The antibody Fv covered a patch of strands and loops on a DUF6916 domain-containing protein from Pseudomonadota. This surface mixed exposed backbone and a few hydrophobic side chains with many charged ones, mostly basic.

Target sequence: MYLMKPEDFEPWVGRSVRIATVPEPVEITLVRLQRKPVFIGAEREPFSLFFESPEDVYLLDAAYEFDCGRGGPYTILISQLQPKNGRRRYQAVFN

Starting design: VH: EVQLAESGGGLVQPGGSLRLSCAASGFTLDDHFMHWVRQVTGNGLEWVSTIKKDGSTHYSDSVKGRFTVSRENAKNALFLQINGLRAGDTAVYYCARATGSDVFALDLWGRGTLVTVSS VL: DIQMTQSPSSLSASLGDRVTITCRASQTSDDFLNWYQQKPGKAPKLLIYGNNILAIGVPSRFSGSGSGTDFTLTISSLQPEDFATYYCQQDDSSFRLTFGQGTRLEIK

In silico complex, binder last:
């Protein structure tokens, strides 16, 4: 089983990422990759991804297939963050 | 060495135009979001514009319609065309690079170029 | 739009003092705040990003903290080279950036 690492997403930062949704895929931007301190027993460096969507894109707290054409695709679980000026944002946490 | 260098500032009459340049060395410019930020002497920083890796652009409301940011990858250079200049546009203009991990954190700044709009 | 208000607008402090500068955002957010130092006649320099991560080459006497609407920059022992203006900054929606008005730190 492939263990996703921060290095897998460094090429994605600042780029539109295609998300497999119905009826059509959507694109959102990966705006931040945050690395976290390694704890004893960690299998990988912990990290989080932060995404911003266009105004007309709405995603659920769910797993989606993400593809940027630079490695992947990957199945990633996202959560909604508090809106910023009414605009939707999402995070994915990898421990 | 990794650097940004702005040029093209100067004295201009109201309603005039200038083309600011920002030369990047030591890194590939289109691997980053790039920003223009300006500063009136003795005052704070004001965001002006952003160009994303894919070349799409965003502008502050105060400059939208008058300023155009562009990038020439072959020259590894960023440009800001500033038209319809007003007294309120007098400032030092910086180009700044976003980090590789956070498109909103600016880890490299040029020395700035001064634009003065005559009164 | 998010407004960033820094406190104090200016302060005087002695070498060796612990200095605290605050930044308040007009909206609650899960976002992260950046701090810049600007010396007279120079470009700003990134000190801290992501609320508490020191940028490369920044001395450990600088630290950042906070979340939500309230963020703090601390200098644990003021040095002569720390005389500067400090700005907080975060993103606004639609890829806009917003800066605090600045805090000018002077030596007593």
């Amino acid at each position: 089983m492939y263990l996703m690492k921060p290095e897998d997403f460094e090429p994605w930062v600042g780029r539109s990422v295609r998300i497999a949704t119905v009826p059509e895929p959507v694109e959102i931007t990966l705006v931040r990759l945050q690395r976290k301190p390694v704890f004893i027993g960690a299998e990988r460096e912990p990290f989080s991804l932060f995404f911003e969507s266009p105004e007309d894109v709405y995603l659920l707290d769910a797993a989606y297939e993400f593809d940027c054409g630079r490695g992947g695709p990957y199945t990633i679980l996202i959560s909604q963050l508090q809106p910023k000026n009414g605009r939707r944002r999402y995070q994915a946490v990898f421990n | 060495e990794v650097q940004l260098a702005e040029s093209g500032g100067g004295l201009v009459q109201p309603g005039g135009s200038l083309r600011l340049s920002c030369a990047a060395s030591g890194f590939t410019l289109d691997d980053h979001f790039m920003h223009w930020v300006r500063q009136v002497t003795g005052n704070g920083l004001e965001w002006v514009s952003t160009i994303k890796k894919d070349g799409s652009t965003h502008y502050s409301d105060s400059v939208k319609g008058r300023f155009t940011v562009s990038r020439e990858n072959a020259k590894n250079a960023l440009f800001l065309q500033i038209n319809g200049l007003r007294a309120g546009d007098t400032a030092v203009y910086y180009c700044a690079r976003a980090t590789g991990s956070d498109v909103f954190a600016l880890d490299l700044w040029g020395r700035g170029t001064l634009v003065t709009v005559s009164s | 739009d998010i407004q960033m208000t820094q406190s104090p607008s200016s302060l005087s402090a002695s070498l060796g003092d612990r200095v605290t500068i605050t930044c308040r955002a007009s909206q609650t957010s899960d976002d992260f705040l950046n701090w810049y130092q600007q010396k007279p006649g120079k470009a700003p320099k990134l000190l801290i990003y992501g609320n508490n991560i020191l940028a490369i080459g920044v001395p450990s006497r600088f630290s950042g903290s906070g979340s939500g609407t309230d963020f703090t920059l601390t200098i644990s022992s003021l040095q002569p080279e720390d005389f500067a203006t400090y700005y907080c900054q975060q993103d606004d929606s639609s890829f806009r950036l917003t800066f605090g008005q600045g805090t000018r730190l002077e030596i007593k």

Numbering runs sequentially along each chain. Residues marked heavy or light belong to the antibody, and all others to the target. Every structure and outcome here was predicted by a model, and none was measured. Each mutant was built on, and compared with, the best design so far.

## Mutant 1: light Q27Y + S94T

Light Gln27 hydrogen-bonded to Asn85, and light Ser94 to Arg87. Replacing both was expected to reduce affinity. The new side chains only grazed the target, and light Gln90 lost its hydrogen bond to Lys84. The missing polar contacts probably mattered, though neither substitution was tested alone.

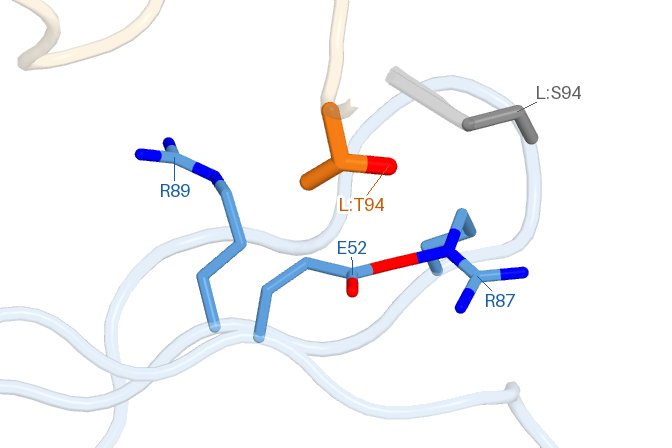
Light S94T near Glu52, Arg87 and Arg89, with the old binder overlaid on the new pose (old side chain gray, new orange, target blue). Each close-up shows one of several predicted models, with close polar atoms joined by dashes; a bond that most other predictions lack is treated as absent in the text.

## Mutant 2: heavy K53F

Heavy Lys53, in CDR-H2, hydrogen-bonded to the Val13 backbone and lay against Gly14 and the like-charged Arg15. Phenylalanine was predicted to be strongly deleterious. It kept the packing and removed the charge repulsion, but could not make the hydrogen bond, which apparently mattered more. Light-chain hydrogen bonds to Lys84 and Arg87 also disappeared.

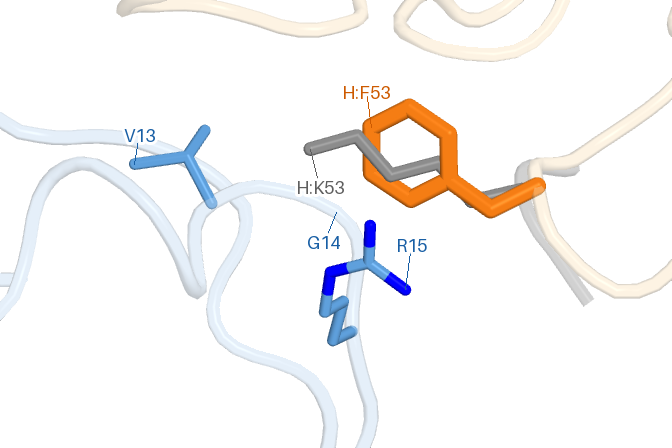
Heavy K53F with Val13, Gly14 and Arg15.

## Mutant 3: heavy F104L + light D30Y

Heavy Phe104 rested on Val31, and light Asp30 on Leu81. This mutant was expected to be a much weaker binder. The model could not place it reliably, leaving no contacts to interpret. Losing either an aromatic ring or an acid facing a basic surface might have been responsible.

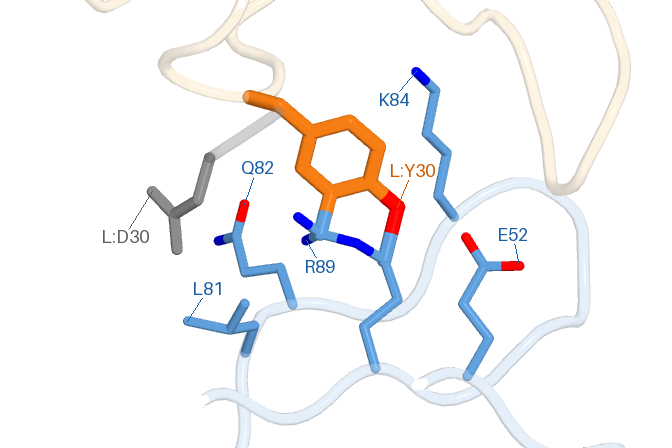
Light D30Y with Glu52, Leu81, Gln82, Lys84 and Arg89.

## Mutant 4: heavy S101G

Heavy Ser101, in CDR-H3, made a backbone-to-backbone hydrogen bond with Leu33. Glycine was expected to reduce affinity sharply, and no dependable binding geometry emerged. Glycine retains the atoms needed for that bond, so its extra flexibility may have unsettled the loop.

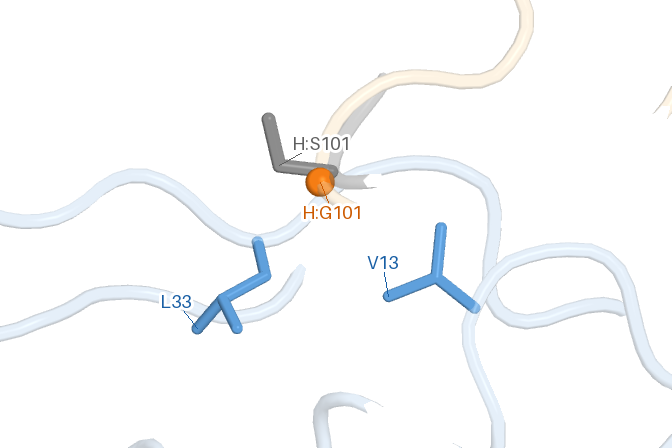
Heavy S101G with Val13 and Leu33.

## Mutant 5: light F32N + S94N

Light Phe32, in CDR-L1, lay across Arg32, Gln34 and Phe50, while light Ser94 hydrogen-bonded to Arg87. The two asparagines were expected to enhance affinity, and this became the best design so far.

Light Asn94 kept the hydrogen bond and added packing against Arg87. Light Asn32 touched only Arg32, which gained a hydrogen bond from the light Asp30 backbone. Polar amides may have suited these arginines, but salt bridges to Arg32 and Lys84 were lost, so the contacts only partly explained the gain.

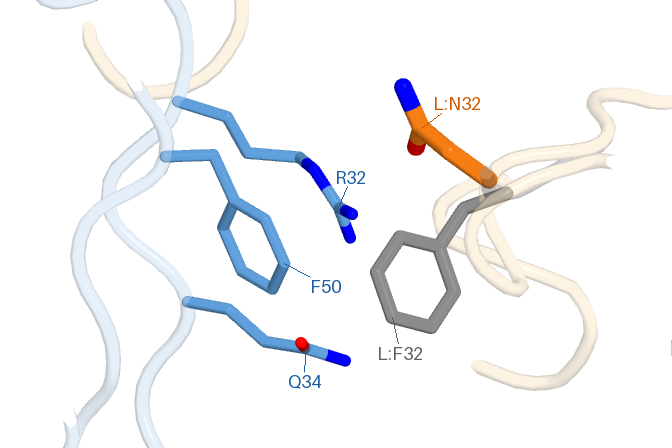
Light F32N with Arg32, Gln34 and Phe50.

## Mutant 6: heavy G100S

Heavy Gly100 only brushed Val13. Adding a serine side chain was predicted to be highly deleterious. The antibody shifted: heavy Ser100 made a backbone hydrogen bond to Arg35, and heavy Lys53 left the Val13 backbone for a salt bridge with Glu10. The original arrangement may have required glycine's small size or unusual backbone angles.

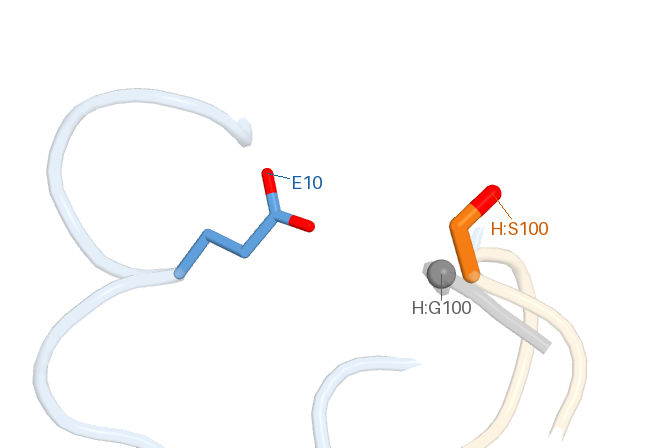
Heavy G100S near Glu10, with the old binder overlaid on the new pose.

## Mutant 7: heavy D102Q

Heavy Asp102 sat against Arg32, although their salt bridge had gone. With glutamine, the mutant was expected to be a far weaker binder, and its placement was uncertain. A negative charge near the arginine may have helped even without direct pairing.

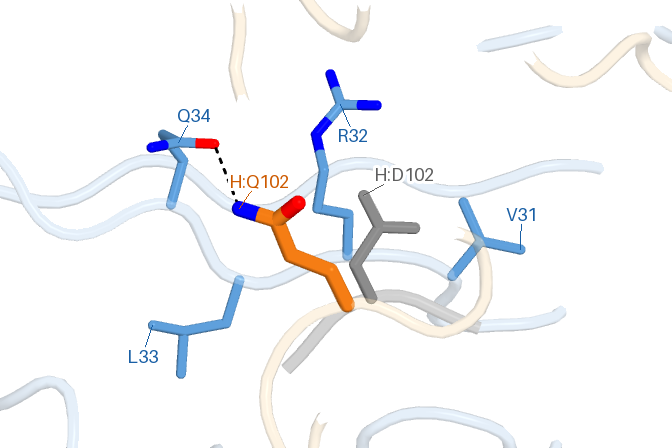
Heavy D102Q with Val31, Arg32, Leu33 and Gln34.

## Mutant 8: heavy K53F

Heavy Lys53 still contacted Val13, Gly14 and Arg15 when phenylalanine was tried on the updated design. It was again expected to reduce affinity greatly. The ring packed without hydrogen-bonding to Val13, and light Asp91 lost a salt bridge to Arg89. The repeat supported a need for a hydrogen-bond donor here.

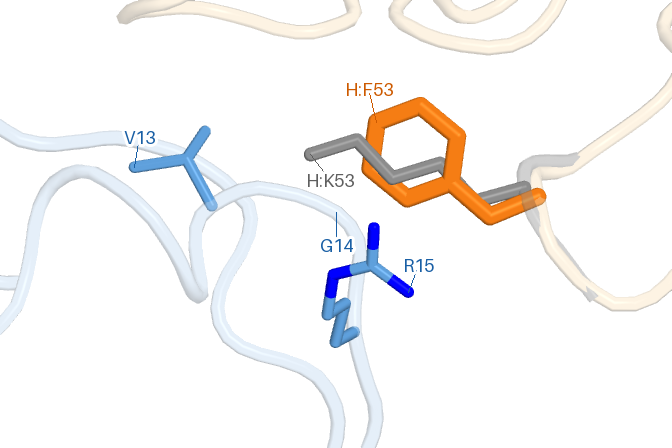
Heavy K53F beside Val13, Gly14 and Arg15.

## Mutant 9: heavy K53F + light I53N

The same replacement of heavy Lys53 was joined by one at light Ile53, a CDR-L2 residue that skimmed Gln34. The pair was predicted to be strongly deleterious. Light Asn53 found no lasting contact, and the Val13 hydrogen bond was again absent. Heavy K53F alone could account for the result.

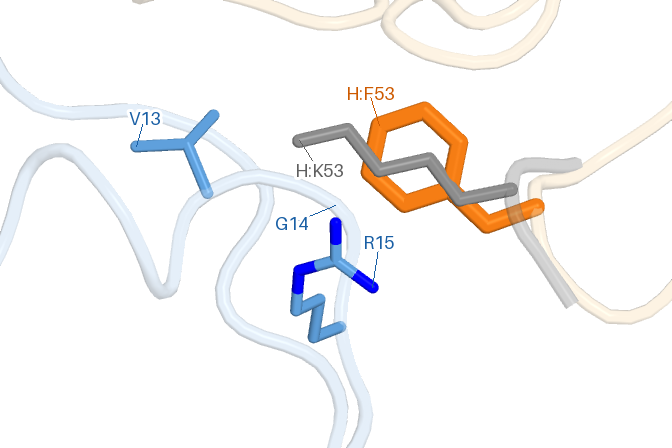
Heavy K53F in the double mutant, with Val13, Gly14 and Arg15.

## Mutant 10: heavy V103T + light N94F

Heavy Val103 packed against Val31 and paired with its backbone, while light Asn94 hydrogen-bonded to Arg87. A weaker binder was expected from this combination. Heavy Thr103 bonded to the Leu33 backbone instead, and heavy Lys53 lost its bond to Val13. Light Phe94 lay against Asn85 and Arg87 without a hydrogen bond. Either the altered strand pairing or that lost bond to Arg87 could have been costly.

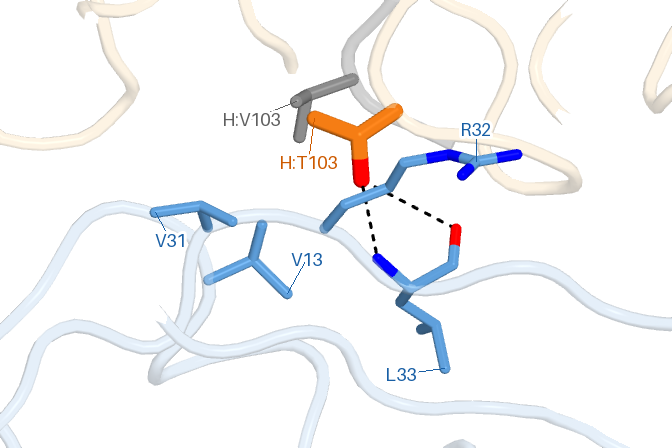
Heavy V103T with Val13, Val31, Arg32 and Leu33, with the old binder overlaid on the new pose.

## Mutant 11: heavy F104I + light S93N

Heavy Phe104 contacted Val31, and light Ser93 nestled against Lys84 and Arg87. Changing both was expected to reduce affinity severely. No trustworthy complex was obtained. As in mutant 3, an aliphatic residue had replaced the heavy-chain ring, hinting that the ring mattered, but both mutants carried a second substitution.

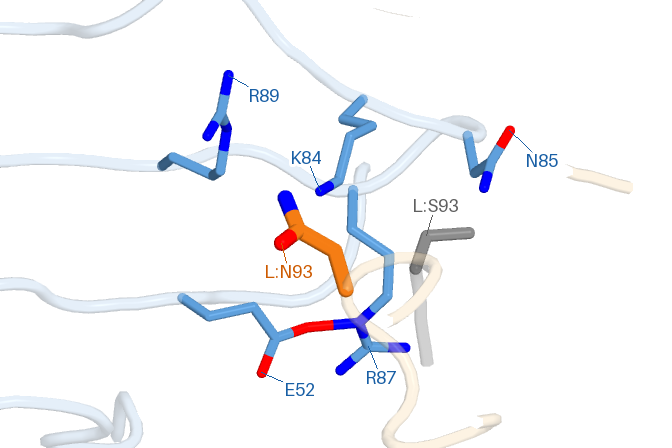
Light S93N with Glu52, Lys84, Asn85, Arg87 and Arg89.

## Mutant 12: heavy F33E + D102Y

Heavy Phe33, in CDR-H1, covered Gly14, and heavy Asp102 adjoined Arg32. These substitutions were predicted to be very deleterious, and the model settled on no reliable pose. Removing the acid beside Arg32 echoed mutant 7, although putting a charge against Gly14 might also have hurt.

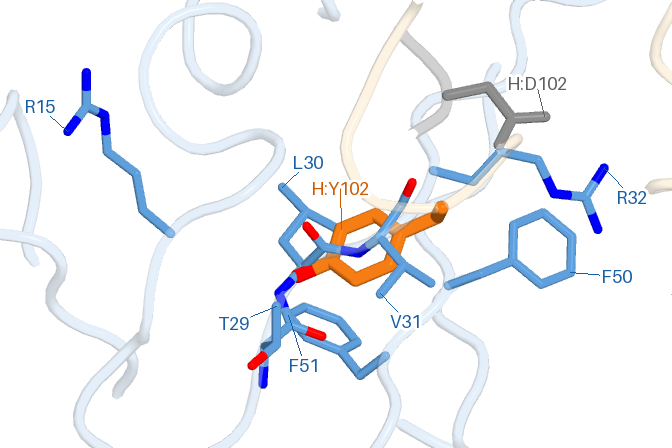
Heavy D102Y near Val31, Arg32 and Phe50, with the mutant overlaid on the earlier design's pose.

## Mutant 13: heavy F104Y

Heavy Phe104 packed against Val31. With tyrosine there, the mutant was expected to be a stronger binder and became the best design so far. The ring stayed on Val31, while the added hydroxyl hydrogen-bonded to Glu52, the likeliest source of the gain. Light Asp92 and light Ser93 also gained hydrogen bonds to Asn85 and Lys84, respectively, though some other light-chain contacts were lost.

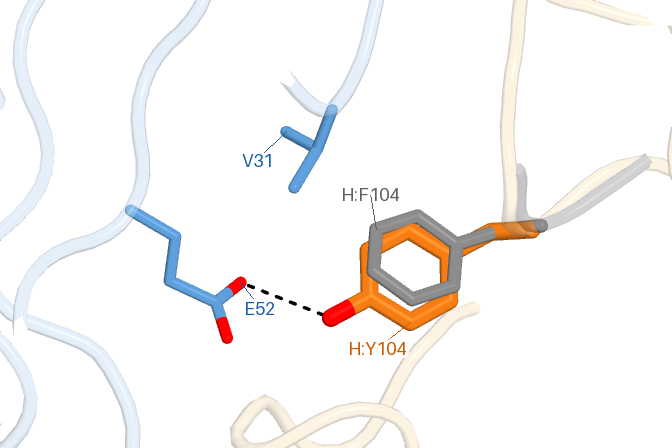
Heavy F104Y with Val31 and Glu52.

## Mutant 14: heavy F33V

Heavy Phe33 still lay over Gly14. Valine was predicted to be neutral and was not carried forward. It scarcely reached Gly14, and heavy Lys53 also stopped packing there, suggesting that close packing on this glycine contributed little.

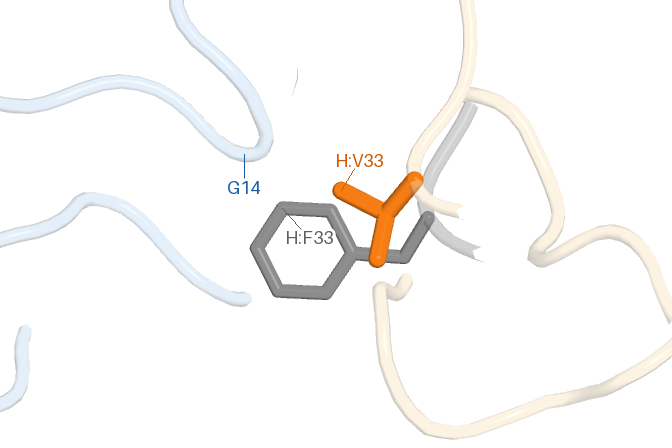
Heavy F33V with Gly14.

## Mutant 15: heavy F33V + V103S

Heavy Phe33 contacted Gly14, and heavy Val103 held Val31 through both packing and backbone pairing. This mutant was expected to be a much weaker binder. Heavy Ser103 kept the pairing and added a hydrogen bond to the Val31 backbone, but light-chain bonds to Lys84 and Asn85 were lost. Since heavy F33V alone was neutral, heavy V103S was the likelier cause, perhaps because a small polar residue complemented Val31 poorly.

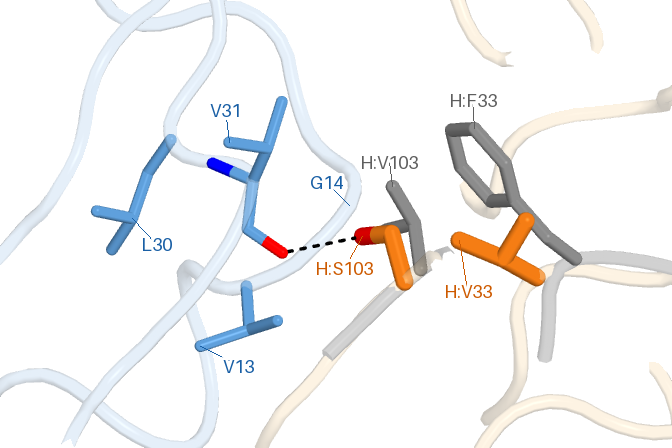
Heavy V103S and heavy F33V with Val13, Gly14, Leu30 and Val31.

## Mutant 16: heavy F33I + light N32F

Heavy Phe33 touched Gly14, and light Asn32 by now hydrogen-bonded to Arg32 as well as packing against it. Together the substitutions were expected to reduce affinity. Heavy Ile33 stayed on Gly14. Light Phe32 lay against Arg32 and Phe50 but lacked the hydrogen bond, and a restored salt bridge from heavy Asp102 to Arg32 did not compensate. The earlier tolerance of heavy F33V pointed to the light-chain reversion, without isolating it.

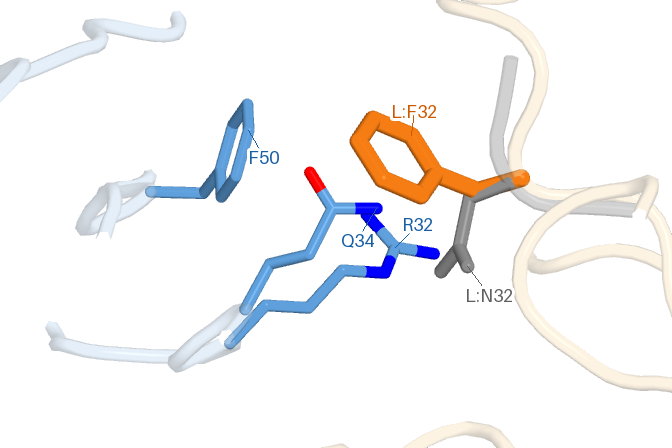
Light N32F with Arg32, Gln34 and Phe50.

## What the predictions favored

The best design overall was mutant 13, carrying light F32N + S94N and heavy F104Y. It was expected to be a much stronger binder than the starting design, and its interface was modelled with confidence.

Final design: VH: EVQLAESGGGLVQPGGSLRLSCAASGFTLDDHFMHWVRQVTGNGLEWVSTIKKDGSTHYSDSVKGRFTVSRENAKNALFLQINGLRAGDTAVYYCARATGSDVYALDLWGRGTLVTVSS VL: DIQMTQSPSSLSASLGDRVTITCRASQTSDDNLNWYQQKPGKAPKLLIYGNNILAIGVPSRFSGSGSGTDFTLTISSLQPEDFATYYCQQDDSNFRLTFGQGTRLEIK

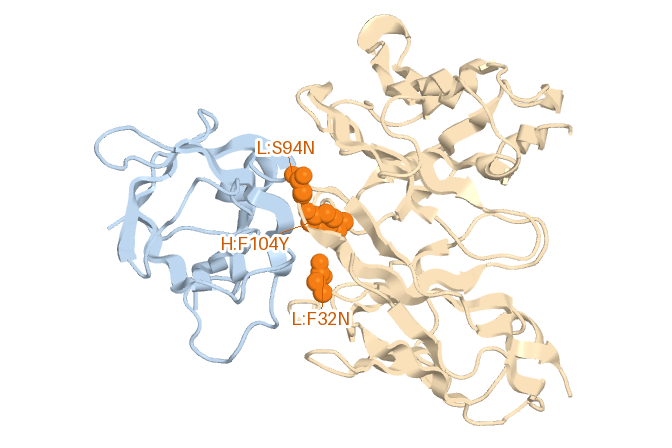
The final complex, with the target pale blue, the antibody pale orange and the substituted side chains as orange spheres.

The predictions favored a CDR-H3 paired with the backbone of Val31 and Leu33, using heavy Gly100, Ser101, acidic Asp102 and hydrophobic Val103. Heavy Tyr104 served both Val31 and Glu52 by combining a ring with a hydroxyl. At heavy position 53, a donor for the Val13 backbone was preferred to a ring, despite nearby Arg15, while heavy position 33 tolerated a smaller hydrophobic residue.

On the light chain, the preferred design placed polar residues against the basic surface: asparagines at positions 32 and 94 beside Arg32 and Arg87, Asp30 pairing with Arg32 and Arg89, and residues 90 to 93 bonding to Lys84 and Asn85. The predictions argued against altering heavy Gly100 or Ser101 and removing the charge of heavy Asp102. Less certainly, they disfavored making heavy Val103 polar, removing the ring at heavy position 104, and trading light-chain hydrogen bonds for aromatic bulk.